# A nanobody on the strands of an M23 peptidase domain

The target was a peptidase M23 domain-containing protein from an uncultured *Candidatus* Thioglobus species. Enzymes of the M23 family typically cut peptidoglycan, the mesh of the bacterial cell wall.

Target sequence: MSGKIVKNFSKNHLGLTFKTQSGQSVRAIRDGKVVYSGDKMKSHGKMIIIKHPLGFYSSYTQNQILKVTDGDEVSKGQIIAVTGKTPFYFEMKKFSSPINPLKYLK

The binder was a nanobody of 118 residues.

Starting design: QVQLQESGGGLVQAGGSLRLSCAASGTISGILAIGWYRQAPGKERELVAGITTDGTTGYADSVKSRFTISRDNAKNTVYLQMNSLKPEDTAVYYCAALSIDYLSGNYWGQGTQVTVSS

Predicted starting complex, target first:
Amino acid sequence: MSGKIVKNFSKNHLGLTFKTQSGQSVRAIRDGKVVYSGDKMKSHGKMIIIKHPLGFYSSYTQNQILKVTDGDEVSKGQIIAVTGKTPFYFEMKKFSSPINPLKYLK
Amino acid sequence: QVQLQESGGGLVQAGGSLRLSCAASGTISGILAIGWYRQAPGKERELVAGITTDGTTGYADSVKSRFTISRDNAKNTVYLQMNSLKPEDTAVYYCAALSIDYLSGNYWGQGTQVTVSS
């Protein structure tokens, strides 16, 4: 979640790429419910998707360790994953629309 | 892959109603949300209404109380009921699906024209 952003949200980059070291904690940005925790999509690595109120989704990708499972309730700031060697990639959506995560990380 | 097919557009006088349908097929089990969008000539596409698989809905301010989004899970179809239509609602209406197997983008329908005459 927090860390140095090396690529910002734009029309050609629909999320945030972070400069991360292996072993950093990944935290939920808000209260929510885990709707996906797994690695079925190789391009995303180990990934968590959390549903938040009012139709918001957050996705936490390229993790080394996942600490939550489908159906878990999470609190803002709760550790949900640990980063790996691949740069951490974070996205947010409102319903089906990509949105700039910086407004919601503060 | 997810395929989306819109229907129900047409020409209607101001004050009238239309119901749009968005039928989903293919690998639909991963769909998290469906949104209705519209694009008027010379304007950017905008989200009009959205619905999540657990039934949470949301609307643009310009359509609140006039439009209702709903879902029929048995038919894998999302509806947009549009009441009290105004000329400014004239646009091509698209549905889009957010799916866990394509988070970098959406699946989109081909669009359906809605024209509201004054």

Structures and outcomes here were computed, not measured. Each verdict on binding came from how a model that predicts structures judged the interface, so whether any of these designs really binds is unknown.

In the starting model, the nanobody lay across target strands edged by two loops. From CDR1, Leu32 covered the target's Ile49 and Tyr57, and Ala33 sat against Phe95. In CDR2, Asp54 formed a salt bridge with the target's Lys51, while Thr52 and Thr56 lay close by. CDR3 supplied Leu98, Ile100 and Leu103, which met a largely hydrophobic patch including Tyr36, Met47, Ile49 and Tyr57. Framework Tyr37 and CDR3 Asn106 hydrogen-bonded to the loop at Ser96 and Ser97.

## Leu32Tyr and Asn106Arg

With Leu32Tyr and Asn106Arg installed, the nanobody was predicted to prove an equivalent binder, so the starting design stayed the best design so far. Tyr32 kept Leu32's contacts with the target's Ile49 and Tyr57 and added Val35. Arg106 gave up Asn106's hydrogen bond to the backbone of Ser96 and lay against Pro98 instead. Perhaps the added aromatic contact offset the lost bond.

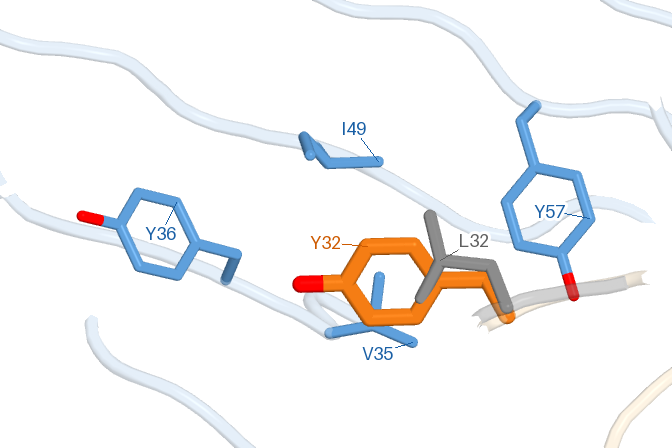
Close-up of Leu32Tyr with the target's Val35, Tyr36, Ile49 and Tyr57; the old side chain is gray, the new one orange and the target blue. The close-ups each come from a single predicted structure, whose polar contacts are dashed; some don't hold up in repeat predictions, and the text doesn't count them.

## Ile51Ala and Asp54Pro

Mutant: Ile51Ala with Asp54Pro; predicted classification: affinity-reducing. It was set aside. In CDR2, Asp54 had paired its negative charge with the target's Lys51, and Pro54 hardly reached that lysine. Residue 51 only grazed Phe95 before and after. The likelier reason is the lost charge pair, since proline has no charge to offer, though the two mutations were never separated.

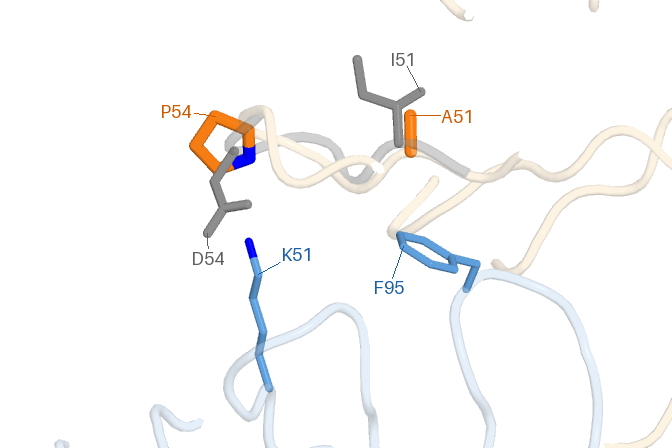
Close-up of Asp54Pro and Ile51Ala with the target's Lys51 and Phe95.

## Gly58Thr

Once Gly58Thr was made, the nanobody was expected to grip the target far more loosely than the best design so far, which remained in place. Gly58, at the end of CDR2, had made only slight contact with the target's Phe95. The mutant's modelled interface was too uncertain to read contacts from. One possibility is that a side chain crowded a spot where glycine had left room.

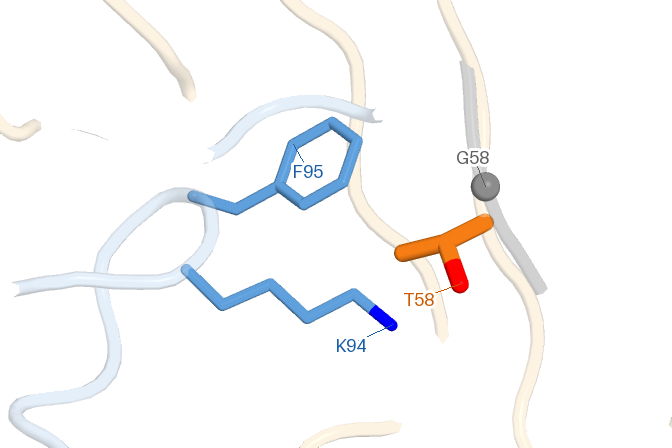
Close-up of Gly58Thr with the target's Lys94 and Phe95.

## Ile51Met and Ile100Phe

Ile51Met together with Ile100Phe was likely a setback, by prediction, and was not carried forward. Ile100, in CDR3, had touched the target's Tyr36 and Ile49; Phe100 kept Tyr36 but lost Ile49. Met51 grazed Phe95 much as Ile51 had. The bulkier ring may have suited the patch less well, but this pair alone could not settle which mutation mattered.

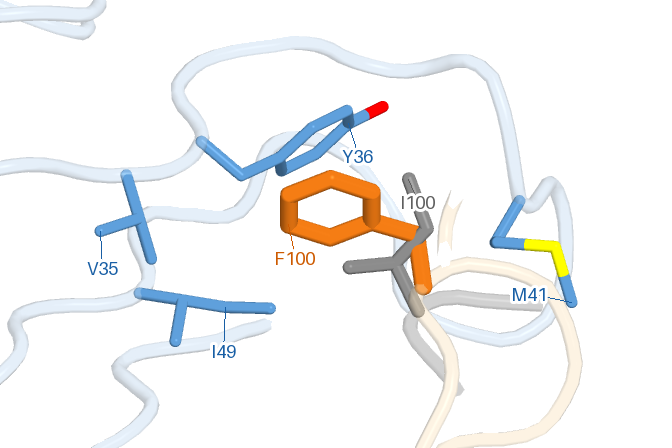
Close-up of Ile100Phe with the target's Val35, Tyr36, Met41 and Ile49.

## Tyr102Arg

With Tyr102Arg installed, the nanobody was predicted to prove a superior binder, and it became the best design so far. Neither Tyr102 nor Arg102, both in CDR3, held a steady contact with the target. The gain therefore has no explanation in the contacts.

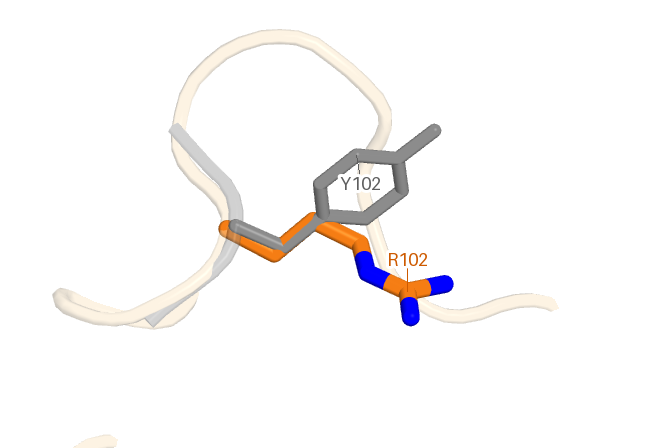
Close-up of Tyr102Arg, with no target residue close enough to be drawn.

## Asp101Ile and Leu103Asp

Mutant: Asp101Ile with Leu103Asp; predicted classification: affinity-reducing. The Arg102 design stayed in front. Ile101 still touched the target's Met41, as Asp101 had. Leu103 had rested on Met47 and Ile49, with a hydrogen bond from its backbone to Lys93; Asp103 lost all of that and only brushed His44. A charged acid probably suits those hydrophobic neighbors poorly.

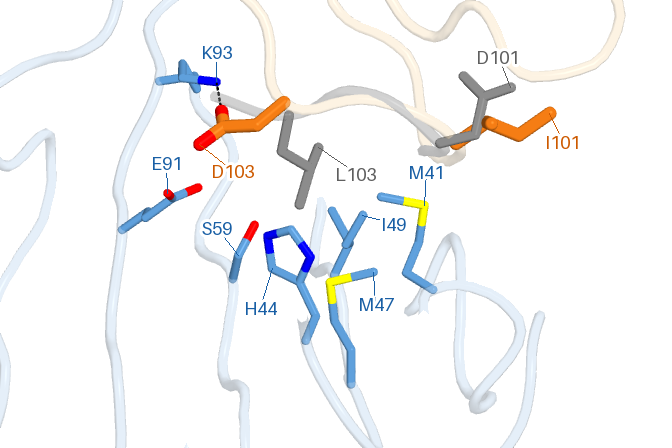
Close-up of Leu103Asp and Asp101Ile with the target's Met41, His44, Met47, Ile49, Ser59, Glu91 and Lys93.

## Ile51Pro and Leu103Arg

Once Ile51Pro and Leu103Arg were made, the nanobody was expected to grip the target far more loosely than the best design so far, so neither was kept. No trustworthy contacts could be read for Pro51 or Arg103. Arginine's charge, like aspartate's, may fit badly beside the target's Met47 and Ile49, but proline's share of the damage is unknown.

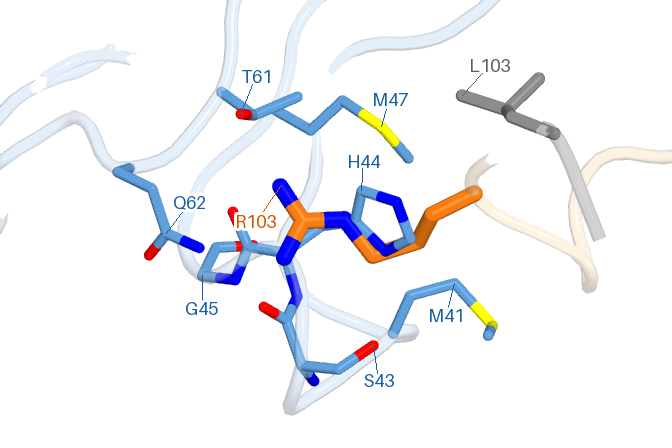
Close-up of Leu103Arg, laid onto the earlier design's pose, with the target's Met41, Ser43, His44, Gly45, Met47, Thr61 and Gln62.

## Thr52Ser

Thr52Ser was likely a wash, by prediction, and the best design so far kept its threonine. In CDR2, Thr52 had lain against the target's Tyr57 and Phe95. Ser52, which lacks threonine's methyl group, lost that packing but hydrogen-bonded to Tyr57. The new bond may have paid for the lost contact.

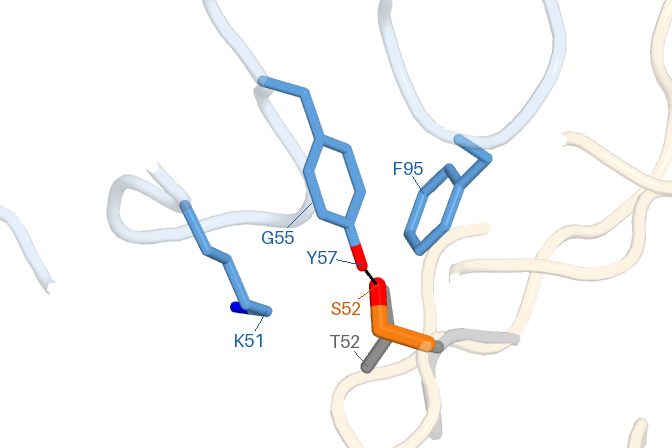
Close-up of Thr52Ser with the target's Lys51, Gly55, Tyr57 and Phe95.

## Ile51Val and Leu98Ile

With Ile51Val and Leu98Ile installed, the nanobody was predicted to prove a far inferior binder, and the best design so far was unchanged. Leu98, in CDR3, had covered the target's Tyr57, Lys93 and Ser96. The mutant gave no dependable view of either new residue. Isoleucine is as greasy as leucine but shaped differently, which may have mattered at 98; the pairing leaves that open.

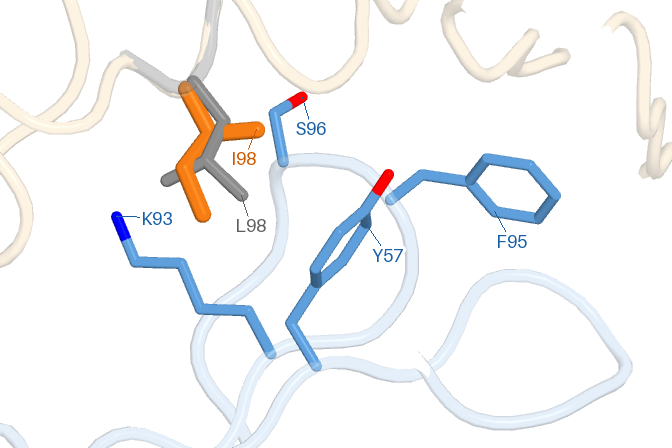
Close-up of Leu98Ile with the target's Tyr57, Lys93, Phe95 and Ser96.

## Thr56Val and Leu103Val

Mutant: Thr56Val with Leu103Val; predicted classification: affinity-enhancing. Both mutations were carried forward in the new best design so far. Val56 kept Thr56's contact with the target's Leu54, and Val103 kept Leu103's contacts with Met47 and Ile49 and its backbone bond to Lys93. Nearby, Ser104 gained a hydrogen bond to His44. Valine's nonpolar side chain may suit Leu54 better than threonine's, but the pair shares the credit.

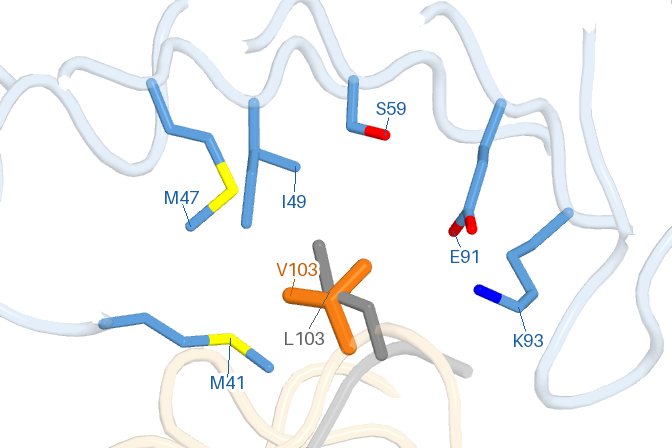
Close-up of Leu103Val with the target's Met41, Met47, Ile49, Ser59, Glu91 and Lys93.

## Ile100Phe

Once Ile100Phe was made, this time alone, the nanobody was expected to grip the target far more loosely than the best design so far, which kept Ile100. Phe100 again held the target's Tyr36 and lost Ile49. Asn106 gained a hydrogen bond to Lys93, without rescuing the prediction. With no partner mutation to blame, phenylalanine's extra bulk looks ill-suited here.

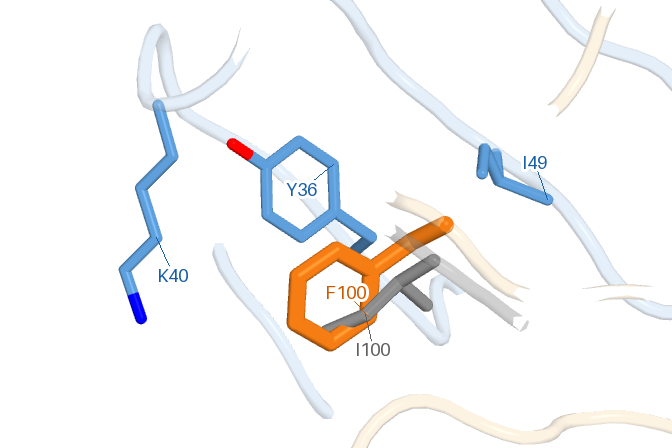
Close-up of Ile100Phe with the target's Tyr36, Lys40 and Ile49.

## Gly50Leu and Val103Ile

Gly50Leu together with Val103Ile was likely a severe setback, by prediction, and was dropped. Gly50 had barely met the target's Phe95, while Val103 had covered Met47 and Ile49. Neither replacement was placed with confidence. Ile103 was a modest change, so the large side chain at 50 may have done more harm, but that was not tested separately.

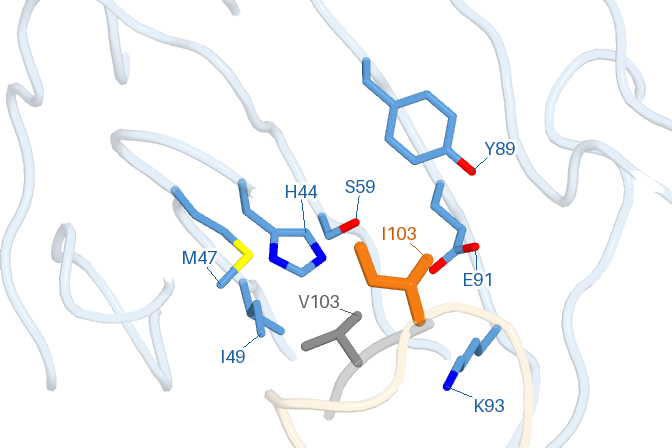
Close-up of Val103Ile with the target's His44, Met47, Ile49, Ser59, Tyr89, Glu91 and Lys93.

## Val56Leu and Leu98Ser

With Val56Leu and Leu98Ser installed, the nanobody was predicted to prove an inferior binder, and the best design so far stood. Leu56 still touched the target's Leu54. Ser98 kept Lys93 and Ser96 and hydrogen-bonded to the backbone of Phe95, but lost Tyr57. Serine is probably too small and polar to replace leucine's cover over that aromatic ring.

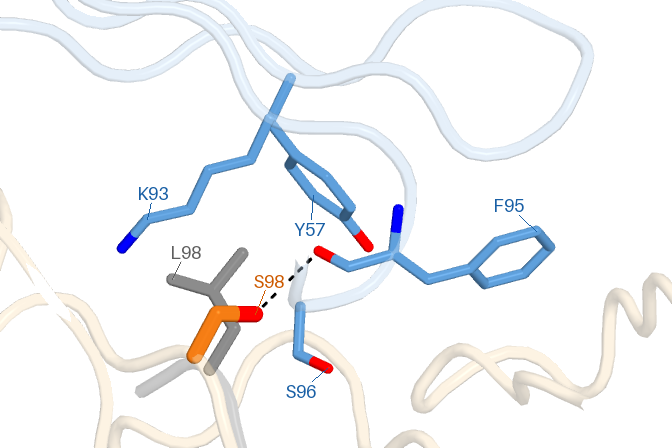
Close-up of Leu98Ser with the target's Tyr57, Lys93, Phe95 and Ser96.

## Leu98Phe and Ser104Gly

Mutant: Leu98Phe with Ser104Gly; predicted classification: affinity-enhancing. Both mutations entered the new best design so far. Phe98 kept Leu98's contacts with the target's Tyr57, Lys93 and Ser96 and added Ile49. Ser104 had hydrogen-bonded to His44 and Glu91; Gly104 held Glu91 through its backbone. Phenylalanine's larger nonpolar surface is a plausible source of the gain, though glycine's part cannot be separated.

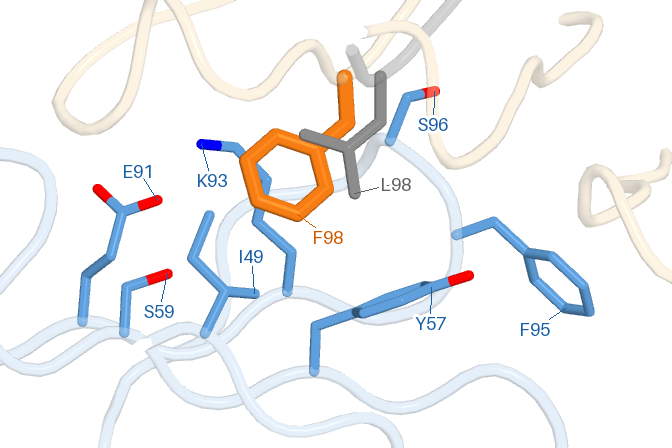
Close-up of Leu98Phe with the target's Ile49, Tyr57, Ser59, Glu91, Lys93, Phe95 and Ser96.

## Ile51Glu and Phe98Leu

Once Ile51Glu and Phe98Leu were made, the nanobody was expected to grip the target far more loosely than the best design so far, which kept Phe98. Leu98 lost the target's Ile49, and Tyr37 lost its hydrogen bond to Ser97. Glu51 still only grazed Phe95. The smaller side chain at 98 may explain part of the drop, but the contacts do not show how much glutamate added.

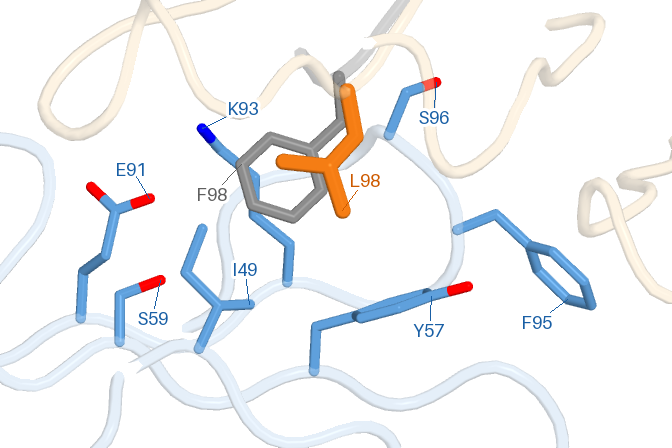
Close-up of Phe98Leu with the target's Ile49, Tyr57, Ser59, Glu91, Lys93, Phe95 and Ser96.

## Ala33Ser and Ile51Asn

Ala33Ser together with Ile51Asn was likely a wash, by prediction, and neither was adopted. Ser33 stayed against the target's Phe95 and gained hydrogen bonds to Ser96. Meanwhile Gly35 lost its backbone bond to Ser96, and Tyr37 exchanged its bonds to the Ser96 and Ser97 side chains for bonds to the backbones of Lys94 and Ser96. The gains and losses may simply have balanced.

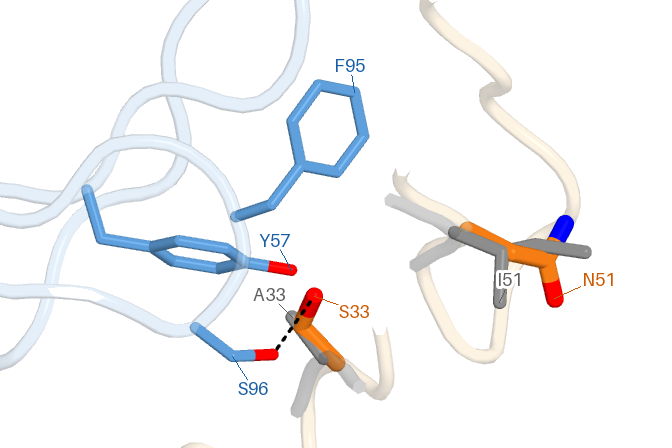
Close-up of Ala33Ser and Ile51Asn with the target's Tyr57, Phe95 and Ser96.

## The best design overall

The best design overall carried Tyr102Arg, Thr56Val, Leu103Val, Leu98Phe and Ser104Gly, and was predicted to bind far better than the start.

Final design: QVQLQESGGGLVQAGGSLRLSCAASGTISGILAIGWYRQAPGKERELVAGITTDGVTGYADSVKSRFTISRDNAKNTVYLQMNSLKPEDTAVYYCAAFSIDRVGGNYWGQGTQVTVSS

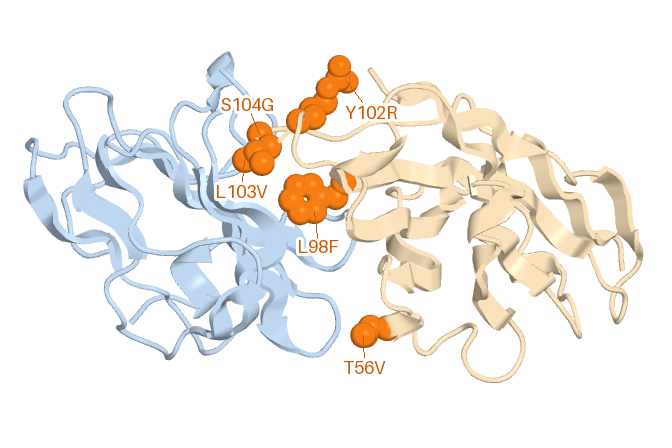
The whole final complex, with the target pale blue, the binder pale orange and the side chains that differ from the start shown as orange spheres.

## What this target wants from a binder

The predictions favor a nonpolar CDR3 over the target's strands. Position 98 wants a broad hydrophobic side chain: phenylalanine, with leucine serviceable before it, reaches Ile49 and Tyr57, while serine and isoleucine fared worse in paired mutants. Position 100 favors isoleucine; phenylalanine failed there even alone. Position 103 suits valine or leucine near Met47, and the charged replacements came with losses.

Around that core, Asp54 is worth keeping opposite the target's Lys51, and valine at 56 suits Leu54. Position 32 accepts leucine or tyrosine, 52 accepts threonine or serine, and 33 wants something small against Phe95. Tyr37 and Asn106 tie the binder to the Ser96 and Ser97 loop, although arginine at 106 was tolerated alongside Tyr32.

Avoid adding bulk at Gly58, and be wary of it at Gly50. Position 51 gives no clean rule, because every mutation there had a partner. Arginine at 102 is favored for reasons the contacts do not reveal.